Redesigning a minibinder for a DUF5655 domain-containing protein

The target was a DUF5655 domain-containing protein from Candidatus Falkowbacteria.

Target sequence: MKLIIYKQDLPEPLERFMRHAGYAPHLDSFVRRLTRLEYPRFHVYLKEEKDRVIINLHLDQKKPSYGGGTHAHSGEYDGELVRGEIGRLKELLIELLDAQSVLDI

Starting binder: QSAASRLRERARKMKQIIRLLAIIIKLLAKIAPLARRPSSGKDEKKKKKKIKILQILAGRTLRFLPQIIEEEDDDQ

Here is the predicted structure of the unmutated complex.
């Protein structure tokens, strides 16, 4: 799932925003654990274009290395988690905009 | 996607839209008295800079509204 933001509309640099959102660098991407366990976790790939940035969000599930039975992680459940995280990121953007609006200028 | 889930998402969108509108109203309320006040010299330059910054913030906030409204239909 993607969140697309124009660069002129970002309230802070993209990597700083990811850190504010609770993400940590992981190779060439960012991760945020849902629990104290390493999995499940959100995995974010950032793409920077000329005028916009693309936040590409995935949910990482731990894959068993051999057949401990597959529990149905329904695509609908995982989709709900990803949509919820996109909503949380938008909420943080709104909070940053609000904080800027109350600064004494 | 369940009916309860759709209702939660719509409620979140509504709250976000209301919050963005409140931010815009606050920014406009700061601009209006600055634009009405007479000034000259250094004070005029300082006032114009403040108004410009507030206008940039208002524009940024206003452009965020369509992103909240449109997401439901766009990126499949």
């Amino acid at each position: 799932m993607k969140l697309i933001i124009y660069k002129q509309d970002l309230p802070e640099p993209l990597e700083r925003f990811m850190r504010h959102a609770g993400y940590a660098p992981h190779l060439d991407s960012f991760v945020r654990r849902l629990t104290r366990l390493e999995y499940p976790r959100f995995h974010v790939y950032l793409k920077e274009e000329k005028d916009r940035v693309i936040i590409n969000l995935h949910l990482d599930q731990k894959k068993p290395s051999y057949g401990g039975g597959t529990h149905a992680h329904s695509g609908e459940y995982d989709g709900e988690l990803v949509r919820g995280e996109i909503g949380r990121l938008k909420e943080l953007l709104i909070e940053l905009l609000d904080a800027q609006s109350v600064l004494d200028i | 996607q369940s009916a309860a889930s759709r209702l939660r998402e719509r409620a979140r969108k509504m709250k976000q839209i209301i919050r963005l509108l409140a931010i815009i109203i606050k920014l406009l309320a700061k601009i209006a008295p600055l634009a009405r006040r007479p000034s000259s010299g250094k004070d005029e330059k300082k006032k114009k800079k403040k108004i410009k910054i507030l206008q940039i913030l208002a524009g940024r906030t206003l452009r965020f509204l369509p992103q909240i409204i449109e997401e439901e239909d766009d990126d499949q």

All structures and effects on binding described here were computed, not measured.

Round 1 made the binder swap R19I, which ranked lower than the starting design. Arg19, in the first helix, had formed salt bridges with target Glu91 and Asp98 and rested against Ile94 and Glu95. Isoleucine kept only the Ile94 contact. Binder Arg12 picked up a bridge to target Glu91, but this apparently did not make up for removing a positive charge from an acidic surface.

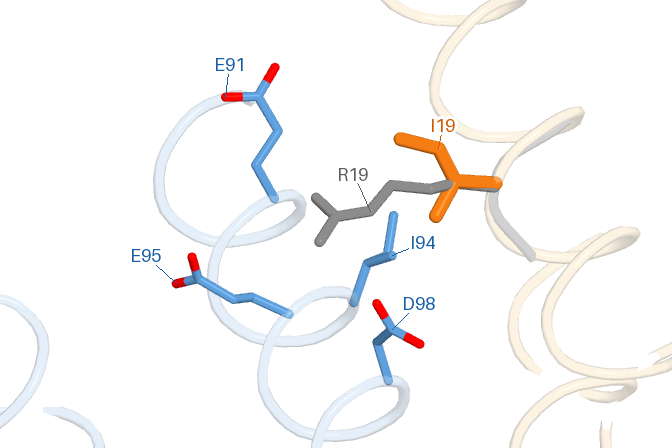
R19I near target Glu91, Ile94, Glu95 and Asp98, with the old side chain gray, the new one orange and target residues blue. In every panel, a dashed line is a polar contact in that particular model; the description keeps to bonds found in a majority of the models.

Round 2 combined Q16E, K50N and I68Y, and was disfavored by the calculation. Binder Gln16 had hydrogen-bonded to target Glu91 and the Gly87 backbone. Glutamate lost those bonds and brought a like charge near Glu91, though it lay against Lys90 and Ile94. In the binder's second helix, Asn50 still touched target Ile105, while Tyr68 gave up the isoleucine's contact with target Lys90. No single swap could be blamed.

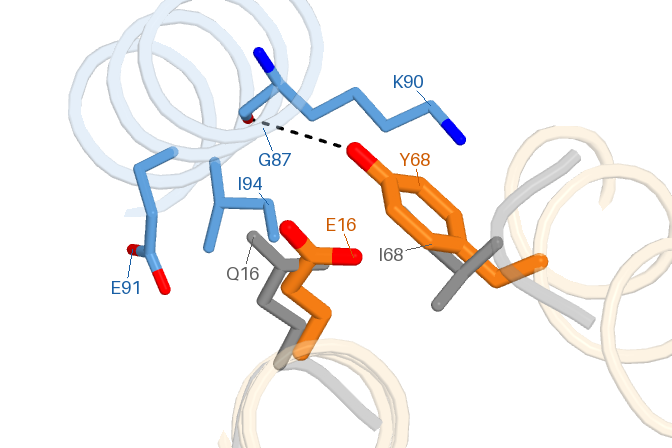
Q16E and I68Y with target Gly87, Lys90, Glu91 and Ile94.

In round 3, Q1H, R19E and K26E together were expected to reduce affinity sharply. The binder could not be placed reliably, so the new contacts were unknown. Its Gln1 had met target Glu76 and Arg83, while Arg19 and Lys26 had both paired with target Asp98. Reversing those charges plausibly turned attraction into repulsion.

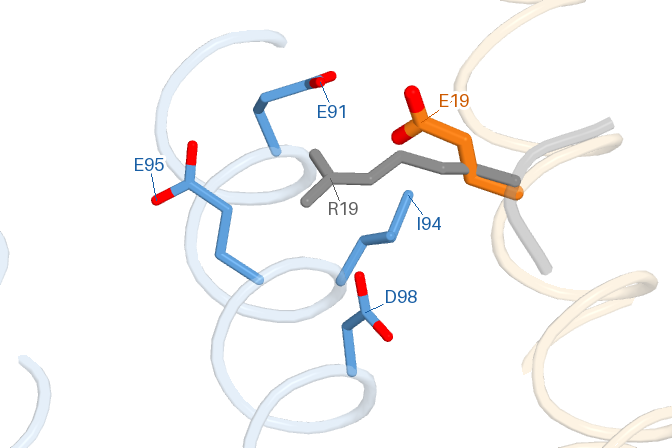
R19E laid onto the earlier pose, with target Glu91, Ile94, Glu95 and Asp98.

Round 4 tried R19F, K26Y and E71Y, and ranked far lower, with no dependable binding arrangement. Binder Glu71 had made no lasting contact, so suspicion fell on positions 19 and 26, where aromatic rings could not replace salt bridges to the target's acidic helix.

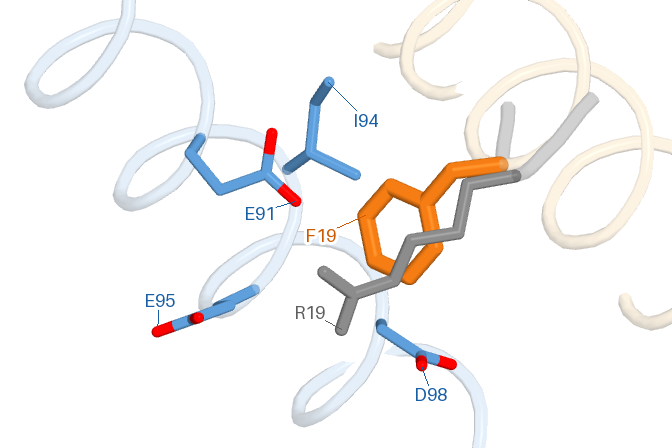
R19F superimposed on the earlier pose, with target Glu91, Ile94, Glu95 and Asp98.

R60N, alone in round 5, was disfavored. From the second helix, Arg60 had reached target Asp9 and Leu97 and hydrogen-bonded to Gln100 and the Gln8 backbone. The shorter asparagine held only the Gln8 bond. Binder Ile23 and Phe64 also lost touch with target Leu97, suggesting that the long side chain had helped organize this patch.

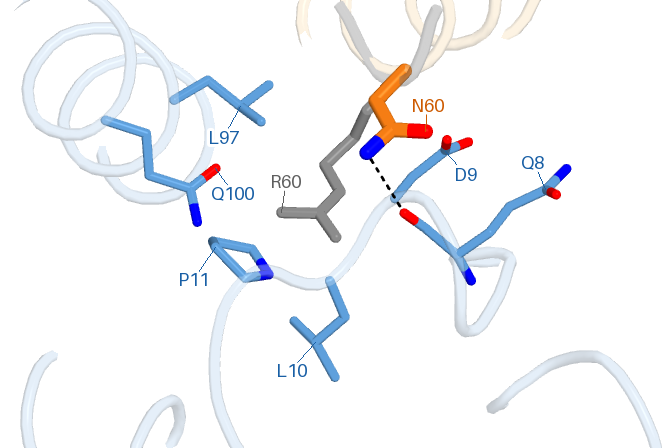
R60N among target Gln8, Asp9, Leu97 and Gln100.

Round 6 brought L27M, K30I and Q67N, which ranked lower. Binder Met27 lay against target Ser101 as leucine had, and Asn67 preserved a backbone hydrogen bond to target Lys90. Ile30, however, only grazed Ser101, lacking the amine with which lysine had bonded to its backbone. That loss, and binder Ile23 slipping off target Leu97, may have contributed.

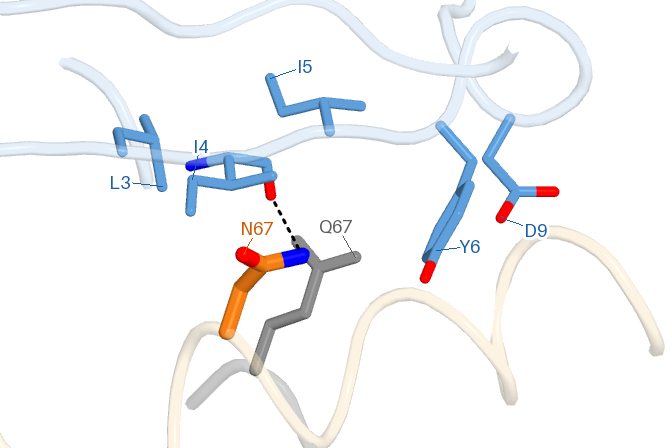
Q67N with target Leu3, Ile4, Ile5, Tyr6 and Asp9.

The single swap of round 7, R60D, was predicted to reduce affinity greatly and left the binder's placement uncertain. Aspartate is about the size of the asparagine tried earlier but fared much worse, probably because it added a negative charge near target Asp9 as well as giving up arginine's reach.

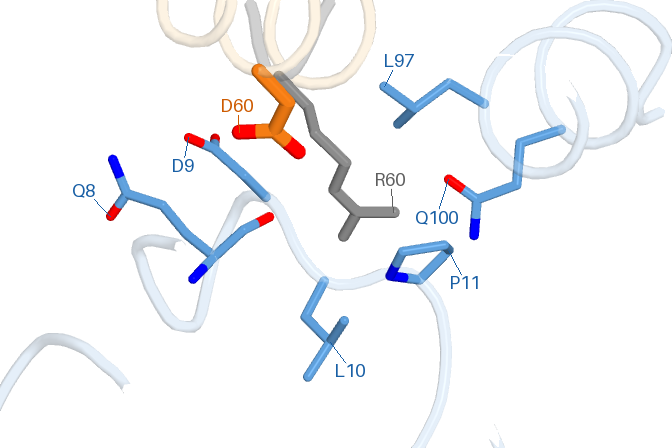
R60D with target Gln8, Asp9, Leu97 and Gln100.

For round 8 the swaps were R19E, L27P and I53D, and the calculation strongly disfavored them. No trustworthy complex emerged. Each was a possible liability: binder Glu19 would face the target's acidic residues, Pro27 could disrupt the first helix beside target Ser101, and Asp53 replaced a hydrophobic contact with target Ile105.

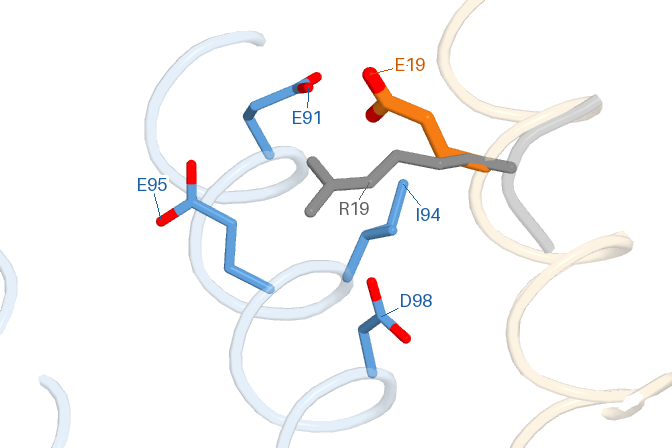
R19E laid onto the earlier pose, beside target Glu91, Ile94, Glu95 and Asp98.

Round 9 introduced K26R, L27Y and L57K, which ranked higher and became the current lead. Binder Arg26 kept lysine's salt bridge to target Asp98, added a hydrogen bond to Ser101 and reached Val102. Tyr27, where leucine had merely touched target Ser101, hydrogen-bonded to that residue's backbone and to Asp104. Lys57 traded leucine's contact with target Gln100 for a salt bridge to Asp104, whose backbone binder Lys30 now engaged too. The gain probably came from this shared polar network around the target's C-terminal end.

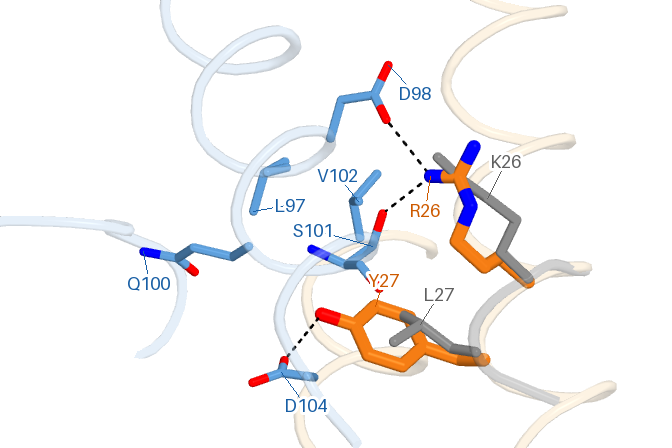
K26R and L27Y with target Asp98, Ser101, Val102 and Asp104.

Round 10, with E9K, Q16N and E72I, ranked about level with the current lead. Binder position 9 lost its salt bridge to target Arg83, and the lysine only brushed Glu80. Asn16 stayed on target Ile94 without glutamine's bond to Gly87, and Ile72 dropped a contact with target Lys2. The contacts did not explain why these losses cost so little.

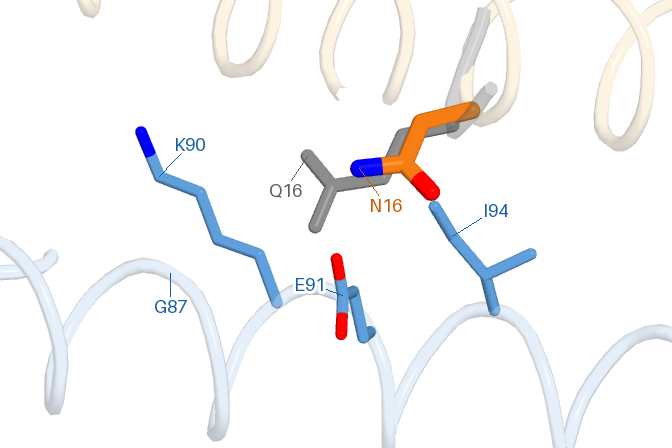
Q16N with target Gly87, Lys90, Glu91 and Ile94.

Q1R, R12Y and I23M followed in round 11 and were expected to reduce affinity substantially. The model could not settle on a complex. Binder Gln1 had bonded to target Glu76 and Arg83, Arg12 had paired with target Glu91, and Ile23 had sat against target Leu97 and Asp98. Tyrosine could not preserve the Arg12 salt bridge, but its share of the damage was not isolated.

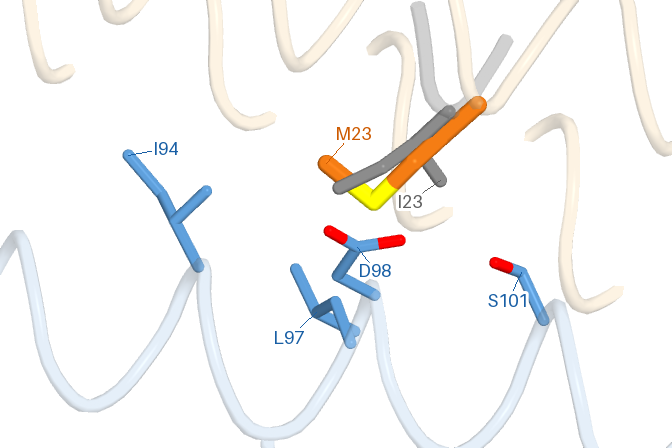
I23M with target Ile94, Leu97, Asp98 and Ser101.

Round 12 tested I23Q, R60Q and D74W, which ranked far lower and gave no reliable docking. Binder Gln23 put a polar group where isoleucine had covered target Leu97, and Gln60 removed the arginine that also touched it. Disturbing both sides of that leucine may have been costly. Binder Asp74, in the tail, had contacted target Met1, and the effect of tryptophan there was unclear.

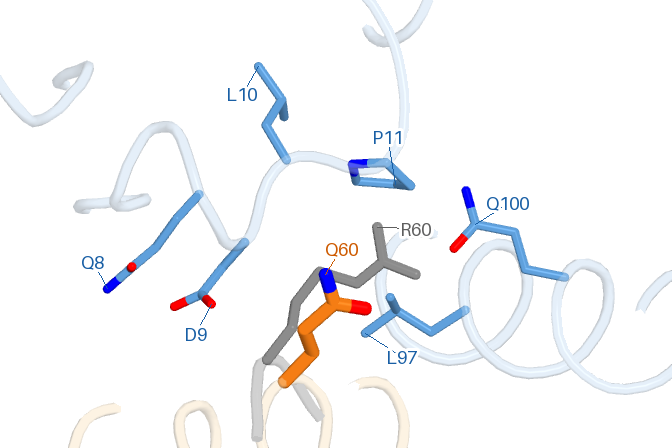
R60Q with target Gln8, Asp9, Leu97 and Gln100.

In round 13, Q16L, R60N and F64M were favored by the calculation, and all were carried into the current lead. Binder Leu16 gave up glutamine's bond to target Gly87 but nestled against Lys90, Glu91 and Ile94. Met64 kept phenylalanine's contacts with target Asp9 and Leu97 and exchanged Ile5 for Leu93. Asn60 touched only target Gln8. Since R60N alone had ranked lower in the starting design, better hydrophobic fit at 16 and 64 may have outweighed its cost, or the new surroundings may have reduced that cost.

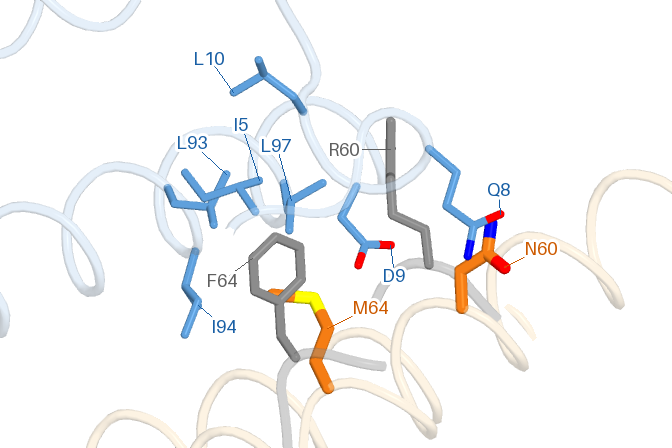
F64M and R60N with target Gln8, Asp9, Leu93 and Leu97.

Round 14 made T61R, which was expected to enhance affinity and became the current lead. Threonine had made no stable contact from this second-helix position. Arginine formed a salt bridge with target Asp9 and lay against Leu97, reaching residues that binder Arg60 had once touched. As the only swap, it earned the credit, likely by supplying both a complementary charge and a long aliphatic stem.

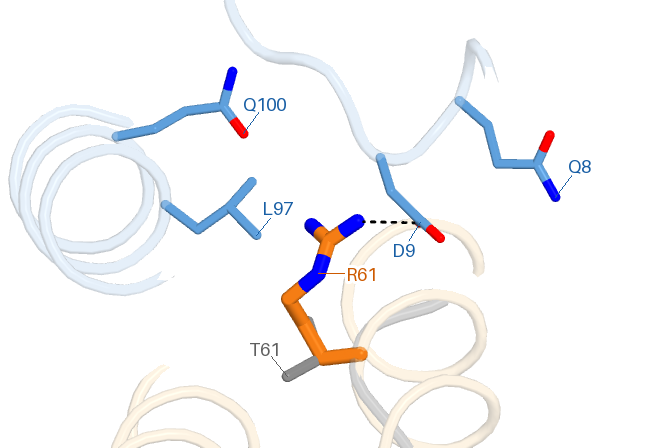
T61R with target Gln8, Asp9, Leu97 and Gln100.

Round 15 combined R12H, R19I and E70Q, and ranked far below the current lead. Binder Arg12 had hydrogen-bonded to the target's Gly84 backbone, rested on Gly87 and paired with Glu91, while Arg19 by now only leaned on Ile94. Neither replacement held a contact. The binder shifted, and its previously unengaged position 70, now glutamine, bonded to the backbone of target Lys2 and Ile4. These new contacts evidently did not compensate.

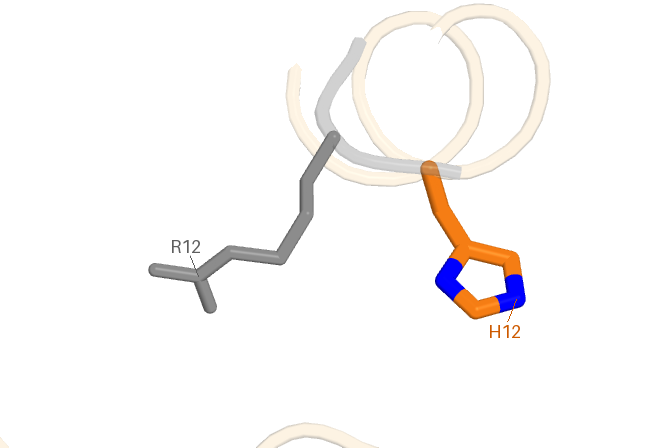
R12H, with the old binder laid onto the new pose.

R12H by itself, in round 16, was strongly disfavored. Histidine made no lasting contact, and the binder adopted a different pose. Shorter and mostly uncharged, it presumably could not span target Gly84 to Glu91 as arginine had. This swap alone was therefore enough for a large loss like that of round 15.

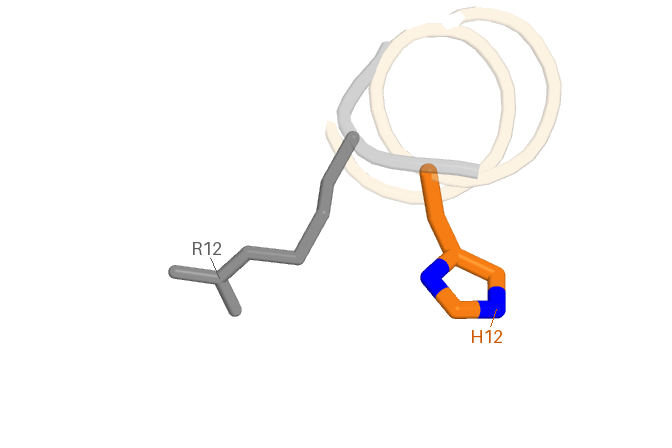
R12H alone, with the old binder superimposed on the new pose.

The best design was the lead from round 14, carrying Q16L, K26R, L27Y, L57K, R60N, T61R and F64M. It ranked far higher than the start, and its interface was predicted with confidence.

Final binder: QSAASRLRERARKMKLIIRLLAIIIRYLAKIAPLARRPSSGKDEKKKKKKIKILQIKAGNRLRMLPQIIEEEDDDQ

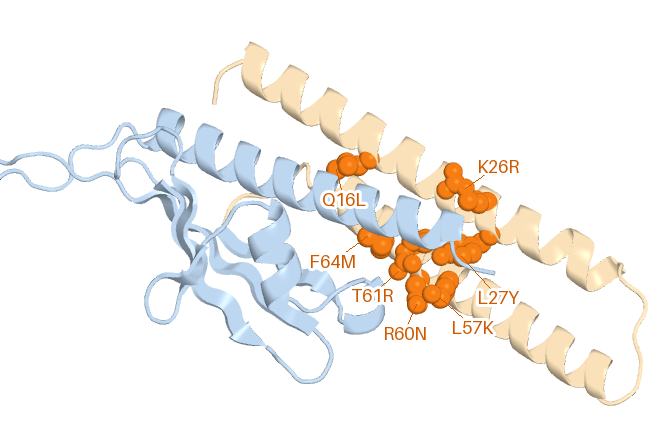
The final complex, with the target pale blue, the binder pale orange and side chains that differ from the start as orange spheres.

Overall, the predictions favored long, positively charged binder side chains facing the target's acidic residues. Single swaps supported Arg12 at target Glu91 and Arg61 at target Asp9. Binder Arg19 also mattered at the start, although its salt bridges were absent from the final model. At the target's C-terminal end, binder Arg26, Tyr27 and Lys57 were favored as a group, joining Lys30 in salt bridges and hydrogen bonds across target Asp98, Ser101 and Asp104. In the middle, the favored design covered target Leu93, Ile94 and Leu97 with nonpolar side chains from binder Leu16, Leu20, Ile23 and Met64.

The calculations argued against histidine at binder position 12, aspartate at 60 and, from combined swaps only, acidic or aromatic residues at 19 and 26 or a polar one at 23. Shortening Arg60 was accepted only alongside other changes, and the design ranked higher still once Arg61 put a positive charge back beside target Asp9.